Fitting a minibinder to a single-stranded DNA-binding protein

An exposed β-strand offers a binder backbone hydrogen bonds, but water can make those too. To compete, a binder must line up its own backbone while covering the greasy side chains nearby and accommodating the charges around them. That is the problem on this single-stranded DNA-binding protein from Actinomycetota, where the site combines strands, loops and a leucine-rich helical stretch.

The target sequence is: MATRETSIPEPGPFDCNLGVLVGELSSDPRPLDLESGSVLLRYEVTVRDGDTTDTVPVVRFDPTASEASLRAGARVAVVGRVRRRFFSAGGATVSRTEVVADHVVSVRNRKRVARLLGSTLIRLEAAAG

The starting design, an 84-residue minibinder, is: RIVTIFLFKNGRLQRFRIELDAKKNTVTLSTDDSKEEYTLEEAAKKFKIEEELKAYRKNGKSEEGERAFFRALLRALLKAIILN

The predicted pose of the binder on its target:
Amino acid sequence: MATRETSIPEPGPFDCNLGVLVGELSSDPRPLDLESGSVLLRYEVTVRDGDTTDTVPVVRFDPTASEASLRAGARVAVVGRVRRRFFSAGGATVSRTEVVADHVVSVRNRKRVARLLGSTLIRLEAAAG
Amino acid sequence: RIVTIFLFKNGRLQRFRIELDAKKNTVTLSTDDSKEEYTLEEAAKKFKIEEELKAYRKNGKSEEGERAFFRALLRALLKAIILN
């Protein structure tokens, strides 16, 4: 059951869309005030797996003060949902996969990691059936 | 019992499927690239949840006990992912 393709599978209508990502912030978070009045933080999370290194865009709407205080070099755990954005570039349709985070937590923060584990387990048990 | 999450592995987002089949006495962990199958005993040793397996079996392999064991397995896996 191995796949060689680098494409991201589309979530099914009945699948659990829960993404878990652990990596290092490669840059400071970039805030953006939206016209809706919401605040968006953009993170770039670099993941190393053996010899491969990938950077995953992560967006967090209305972040907590703790999430907003994270800086480049922090090792973080991200829990959220995976989505594919489609847009036009040079007359072609392109897509980008990103994680819409519900939480972004420094792995060094034991209390927040424990809370993240607990809340994530509740979601997974609800999805498990 | 089955749970699937998305993980980044081998340069891409993959589905990571965690299955407990108590009737077959198996735990199966699979990604797009791999599949690993364990007995409950092997999984309990690997993920250090032997006490939870003992409790499940002492309580007659009930539905509640199976759910509790699966929760312990999920917790151990998530902890390994996040703290590894």
């Amino acid at each position: 059951m191995a796949t060689r393709e680098t494409s991201i599978p589309e979530p099914g209508p009945f699948d659990c869309n829960l993404g878990v990502l652990v990596g290092e912030l490669s840059s400071d978070p970039r805030p953006l005030d939206l016209e809706s009045g919401s605040v968006l933080l953009r993170y770039e999370v670099t993941v190393r797996d053996g010899d491969t290194t990938d950077t995953v865009p992560v967006v967090r709407f209305d972040p907590t003060a703790s999430e907003a205080s994270l800086r480049a070099g922090a090792r973080v755990a991200v829990v959220g949902r995976v989505r594919r954005r489609f847009f036009s570039a040079g007359g072609a349709t392109v897509s980008r996969t990103e994680v819409v985070a519900d939480h972004v937590v420094s792995v060094r923060n034991r209390k927040r990691v424990a809370r993240l584990l607990g809340s994530t387990l509740i979601r997974l048990e609800a999805a498990a059936g | 019992r089955i749970v699937t999450i998305f993980l980044f592995k081998n340069g891409r987002l993959q589905r990571f499927r965690i299955e407990l089949d108590a009737k077959k006495n198996t735990v199966t962990l699979s990604t797009d690239d791999s599949k690993e199958e364990y007995t409950l005993e092997e999984a309990a040793k690997k993920f250090k949840i032997e006490e939870e397996l003992k409790a499940y079996r002492k309580n007659g392999k009930s539905e509640e006990g199976e759910r509790a064991f699966f929760r312990a397995l999920l917790r151990a896996l998530l902890k390994a992912i996040i703290l590894n």

At the outset, the binder's first strand pairs with the target's backbone at Leu18 and Val20, and its third helix lies against the target's helical stretch from Leu117 to Glu125. Each trial mutates the current lead and is compared with it. All structures and binding effects here are predictions from a model, not experimental findings.

Trial 1 makes Ile81Val in the binder's third helix, and computed binding goes down. Both side chains only graze the target's Val20 and Val22, while binder Leu7 loses its contact with Val20. Valine is one carbon shorter and may leave a little slack in the packing, though the contacts hardly change.

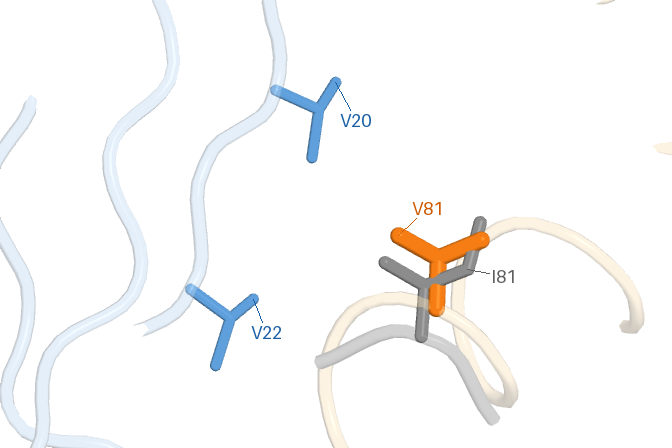
Ile81Val beside target Val20 and Val22, with the old side chain in gray, the new one in orange and target residues in blue. The close-ups each come from a single predicted structure, whose polar contacts are dashed; only those that persist from model to model count as bonds in the text.

Trial 2 combines Asn10Gln, in a binder loop, with Arg15Asp, in the second strand. The predicted effect is strongly negative, and the model cannot place the binder reliably. Asn10 had a backbone hydrogen bond to the target's Asp49, and Arg15 brushed the target's Glu10 and Pro11. An aspartate near that glutamate could be repelled, but either mutation may be responsible.

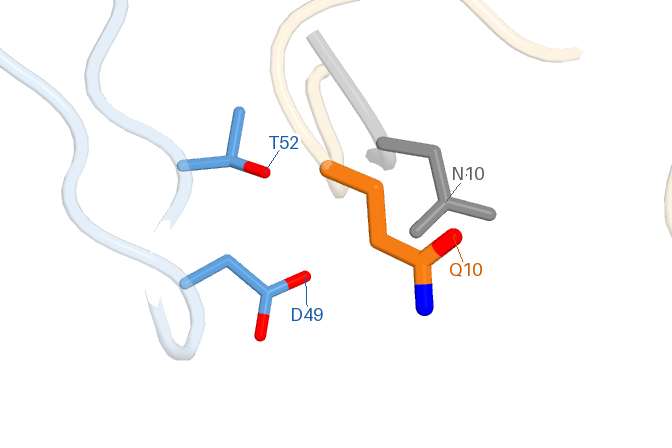
Asn10Gln with target Asp49 and Thr52.

In trial 3, Arg71Trp makes the modelled interface deteriorate sharply. In the current lead, this third-helix arginine rests against the target's Glu125 and forms a salt bridge with it. The variant has no dependable binding geometry to inspect, but a rigid, bulky indole is plausibly a poor substitute for a flexible polar chain beside a carboxylate.

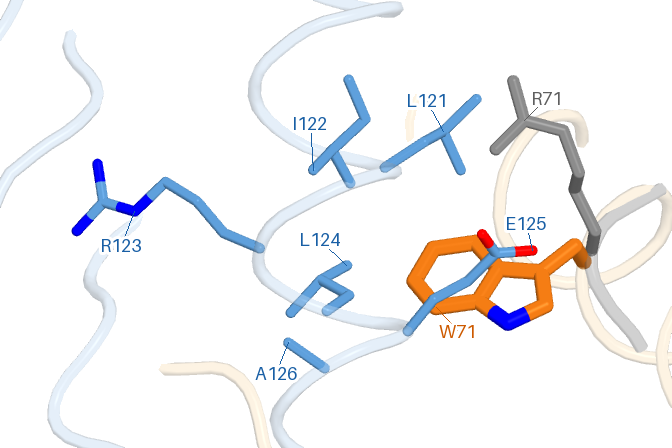
Arg71Trp, laid onto the earlier design's pose, with target Leu121, Leu124 and Glu125.

Trial 4 pairs Ile5Leu with Arg71Trp, which is expected to hurt badly. Binder Ile5, in the first strand, had been nestled against the target's Val20 and Leu124, and now the whole docking is uncertain. Since the tryptophan does comparable damage alone, we learn only that leucine does not rescue it.

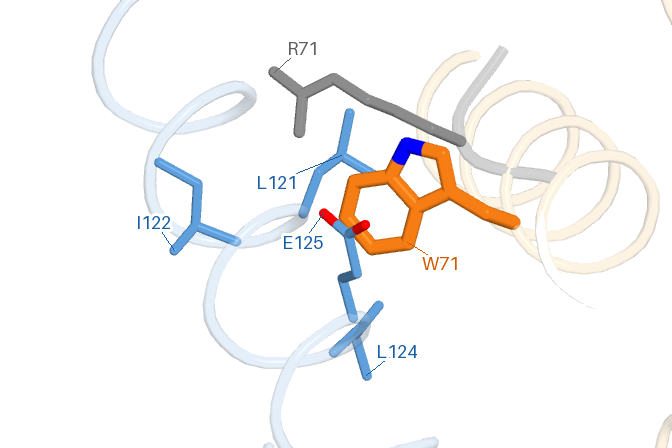
Arg71Trp near target Leu121, Leu124 and Glu125.

With Val3Met and Asn10His in trial 5, computed binding falls steeply and no clear arrangement emerges. Binder Val3 had touched the target's Leu124 and Ala128 from the first strand, and Asn10 had made the backbone link to target Asp49. Methionine gives up a branched shape that suits strands, and histidine may alter the loop, but their effects cannot be separated.

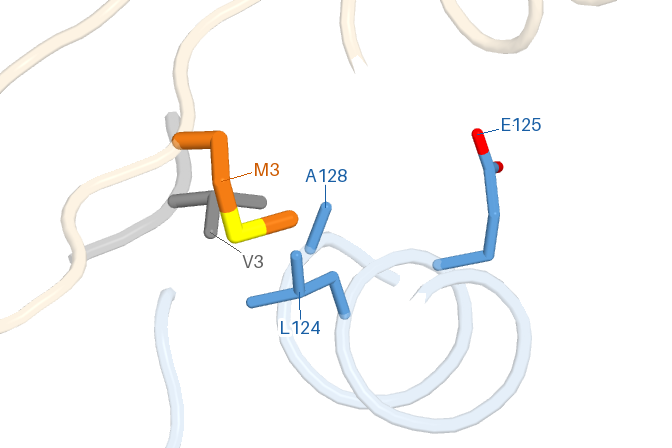
Val3Met with target Leu124, Glu125 and Ala128.

Trial 6 introduces Phe6Val and Arg15Met, with a large negative predicted effect. Binder Phe6 had lain against the target's Asn17 and Val82 while its backbone paired with Leu18 and Val20. Valine can make the same backbone bonds but covers much less surface, and methionine removes the binder's positive charge near target Glu10. Either loss could explain why the model no longer settles on a complex.

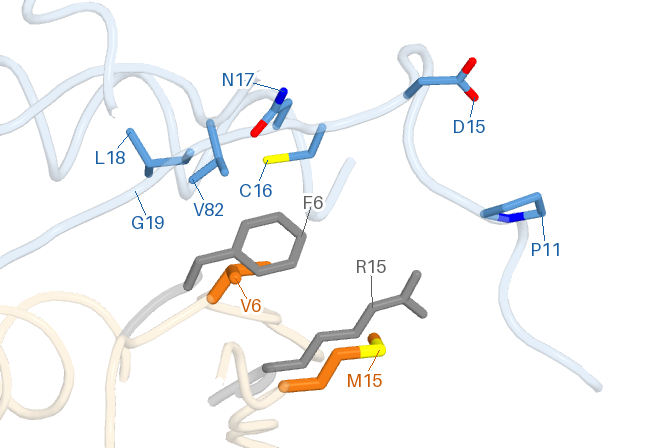
Phe6Val and Arg15Met with target Pro11, Asp15, Asn17, Leu18 and Val82.

Arg12Ile and Phe70Ala come together in trial 7, and the modelled interface deteriorates severely, leaving the binder's placement in doubt. Arg12, in the second strand, had no lasting contact with the target, whereas Phe70, in the third helix, leaned on target Ala128. Removing that ring could open a cavity, though the change at position 12 may matter too.

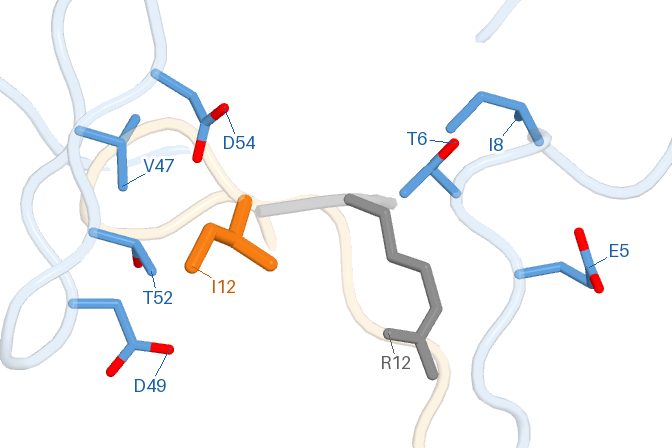
Arg12Ile, laid onto the earlier design's pose, with target Val47, Asp49, Thr52 and Asp54.

Trial 8 is Leu78Gly, and computed binding drops a long way. From the binder's third helix, Leu78 had fitted among the target's Thr120, Leu121 and Leu124. Glycine has no side chain to fill that space and also tends to destabilize helices, both likely reasons that no trustworthy complex results.

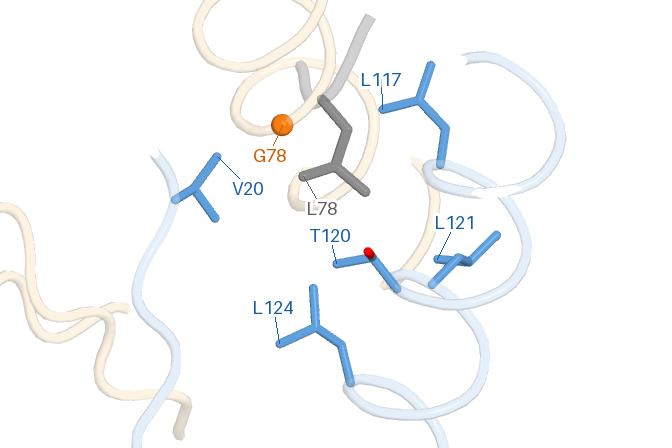
Leu78Gly with target Thr120, Leu121 and Leu124.

In trial 9, Arg12Ser is expected to hurt. The binder's arginine had no regular partner on the target, and the serine just skims target Asp54, while binder Leu74 gains contact with target Leu121. These contacts do not explain the decline. Losing a positive charge near an acidic patch is one possibility.

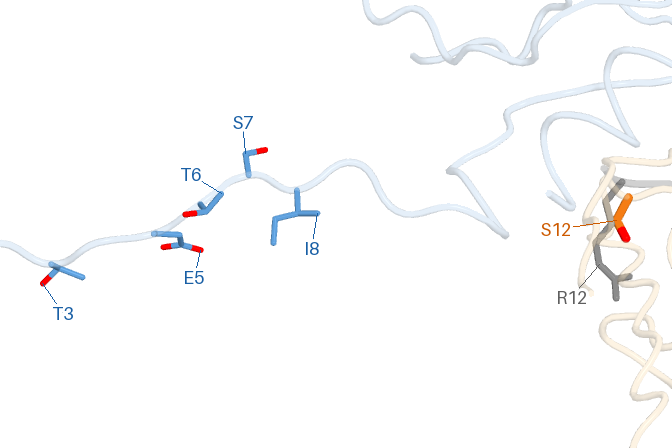
Arg12Ser with target Glu5, Thr6, Ser7 and Ile8.

Trial 10 puts Asp32Leu into a binder loop, and the predicted effect is heavily negative. Asp32 had no persistent target contact, yet the variant cannot be docked with any certainty. The interface offers no explanation. Aspartates often stabilize turns, so the binder's own fold may suffer.

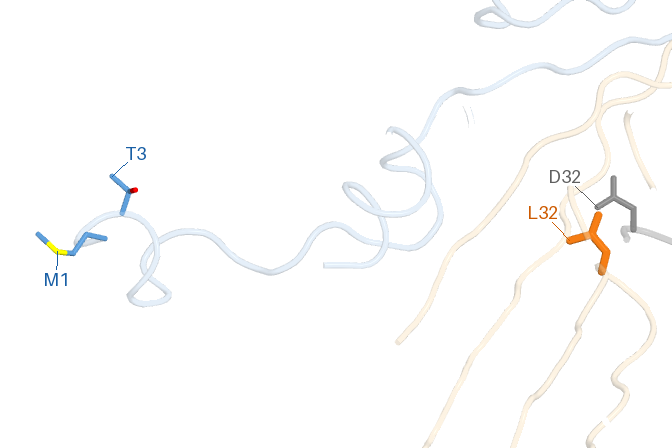
Asp32Leu with target Met1 and Thr3.

For Phe6Tyr with Arg12Ser, in trial 11, computed binding goes down. The tyrosine keeps the ring contacts with target Asn17 and Val82 and the backbone pairing with Leu18 and Val20. The serine has no stable target partner, and binder Leu74 again reaches target Leu121. Arg12Ser is already unfavorable alone, so the tyrosine may be tolerated, but it does not make up the loss.

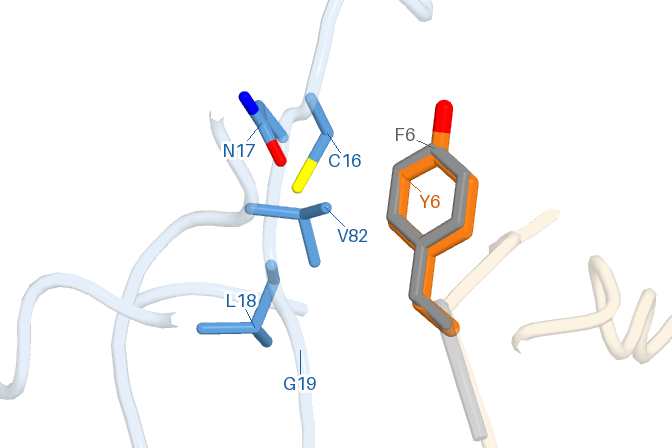
Phe6Tyr with target Asn17, Leu18, Gly19 and Val82.

Trial 12 tries Leu78Phe, and the modelled interface deteriorates drastically. Where the binder's leucine sat among target Thr120, Leu121 and Leu124, the ring yields no convincing fit. Taken with the glycine result, this suggests a space matched to leucine's size and shape, where being hydrophobic is not enough.

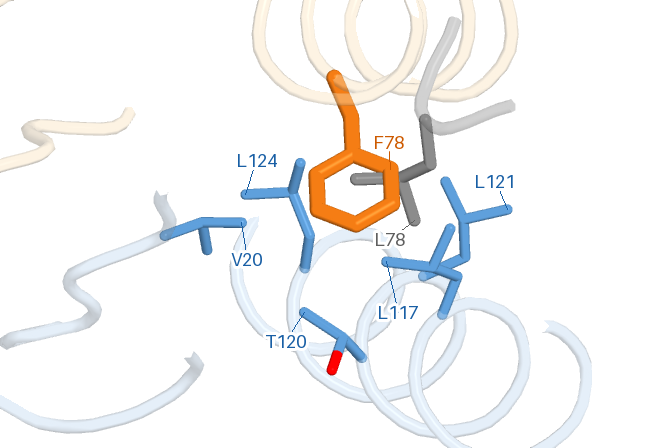
Leu78Phe with target Thr120, Leu121 and Leu124.

In trial 13, Ile5Phe is expected to help. The binder's new ring keeps isoleucine's contacts with target Val20 and Leu124 and extends to Leu18, apparently filling spare hydrophobic room between the target's strand and helix. Binder Phe6 also meets Leu18, and binder Ile2 gains a backbone hydrogen bond with target Gly129, although binder Leu7 slips off Val20. This variant becomes the current lead.

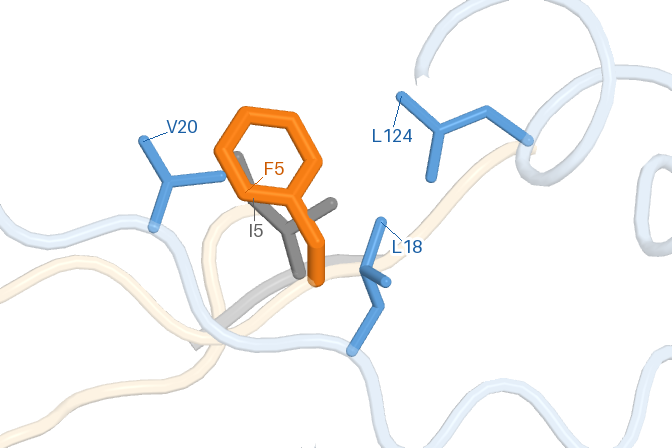
Ile5Phe with target Leu18, Val20 and Leu124.

Trial 14 changes Arg1His at the start of the binder and Leu83Gln near its end, and computed binding goes down markedly. Arg1 had only a glancing contact with target Gly129, which histidine does not sustain. Leu83 had skirted target Val107 and Val113, and glutamine sits more firmly against Val113. Pressing a polar amide onto a greasy surface may be costly, but neither mutation is tested alone.

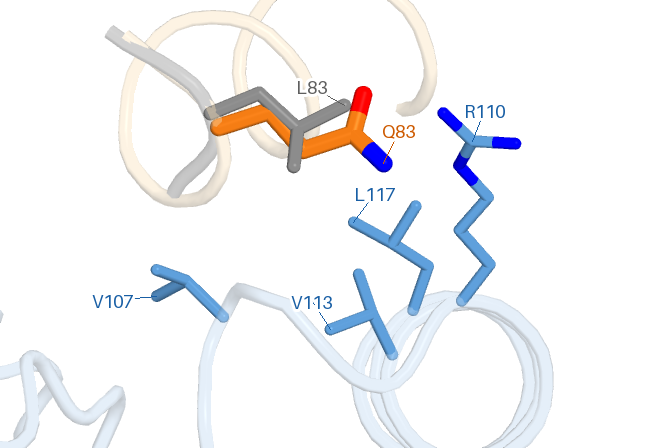
Leu83Gln with target Val107, Arg110, Val113 and Leu117.

Trial 15 makes Leu13Phe in the binder's second strand, and the modelled interface improves greatly. Leucine reached only the target's Val82, whereas phenylalanine also covers Thr97 and Val99. The broad ring probably suits this patch of short, branched side chains. Elsewhere, binder Leu7 returns to target Val20, binder Phe8 forms a backbone hydrogen bond with that same valine, and binder Leu74 meets target Leu121. The bond from binder Ile2 to target Gly129 is lost. The current lead now carries both new phenylalanines.

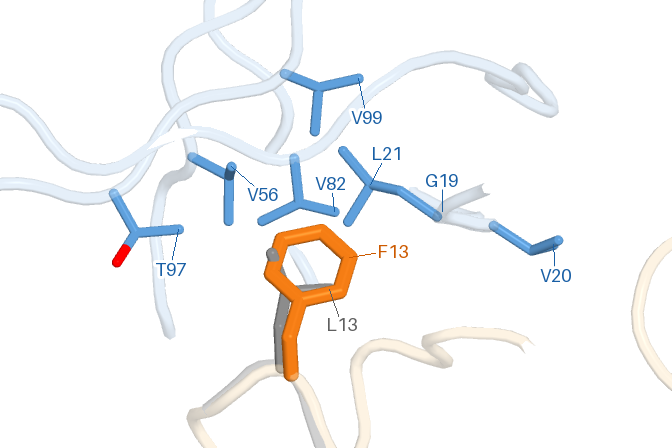
Leu13Phe with target Val82, Thr97 and Val99.

Trial 16 combines Arg1Met with Leu77Ile, in the third helix, and the predicted effect is positive. Neither binder position holds a contact with the target before or after, though binder Arg75 now lies against target Leu117. A subtle shift of the helix is conceivable, but the contacts do not establish the cause or say which mutation matters. Both are carried forward.

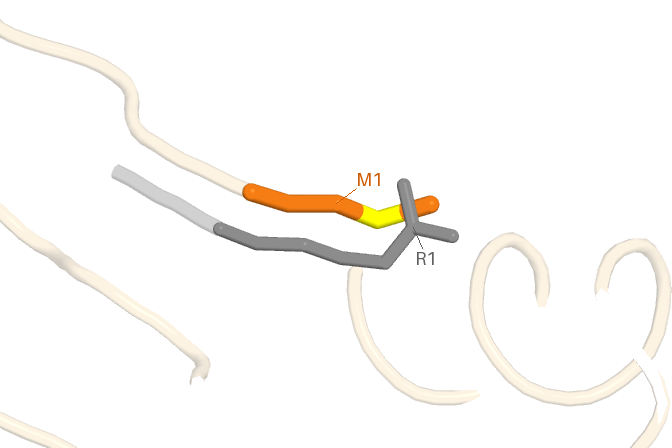
Arg1Met, with no target residue close enough to be drawn.

With Arg71Gln in trial 17, computed binding is essentially unchanged. The binder's glutamine still rests against target Glu125 and replaces the salt bridge with a hydrogen bond, while binder Arg15 loses a hydrogen bond to the backbone of target Glu10. Set beside the tryptophan result, this suggests that a flexible polar partner suffices here, even without a charge. The current lead keeps its arginine.

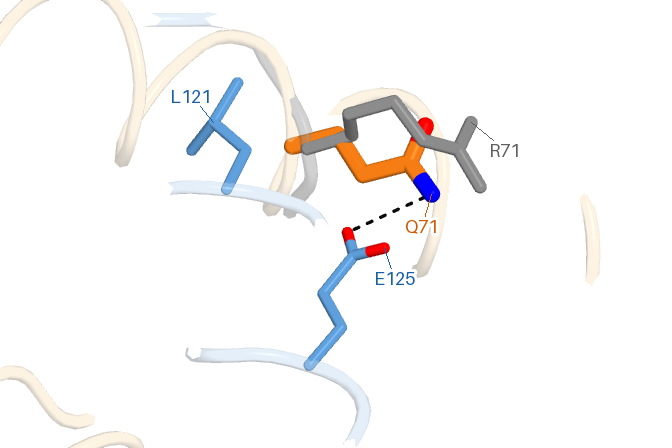
Arg71Gln with target Leu121 and Glu125.

The best design overall is the one from trial 16, carrying Arg1Met, Ile5Phe, Leu13Phe and Leu77Ile. Its predicted binding is far better than that of the starting design, and its interface is modelled with confidence.

Its sequence is: MIVTFFLFKNGRFQRFRIELDAKKNTVTLSTDDSKEEYTLEEAAKKFKIEEELKAYRKNGKSEEGERAFFRALLRAILKAIILN

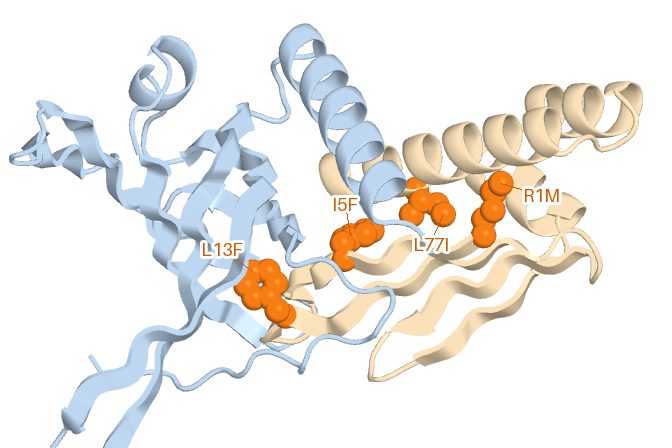
The whole final complex, with the target in pale blue, the binder in pale orange and the side chains that differ from the start as orange spheres.

For this target, the predictions favor a paired strand surrounded by aromatic rings. Binder Phe6 and Phe8 make the backbone bonds to the target's strand at Leu18 and Val20, with Phe6 covering target Asn17 and Val82, and Phe8 covering target Leu21, Val47 and Val56. The clearest computed gains come from phenylalanine at binder position 5, between target Leu18, Val20 and Leu124, and especially at position 13, over target Val82, Thr97 and Val99.

Along the binder's third helix, the model prefers leucine at 78, against target Thr120 and Leu121, and isoleucine over valine at 81. Position 71 appears to want a flexible hydrogen-bond donor for target Glu125, either arginine or glutamine. At the polar rim, the best design retains Asn10, linked to target Asp49, and Arg15, which forms a salt bridge with target Asp15, although neither is varied alone.

The predictions argue against glycine or phenylalanine at binder position 78 and tryptophan at 71. They also warn against treating residues without direct contacts as free to change, since Arg12Ser and Asp32Leu both lower computed binding.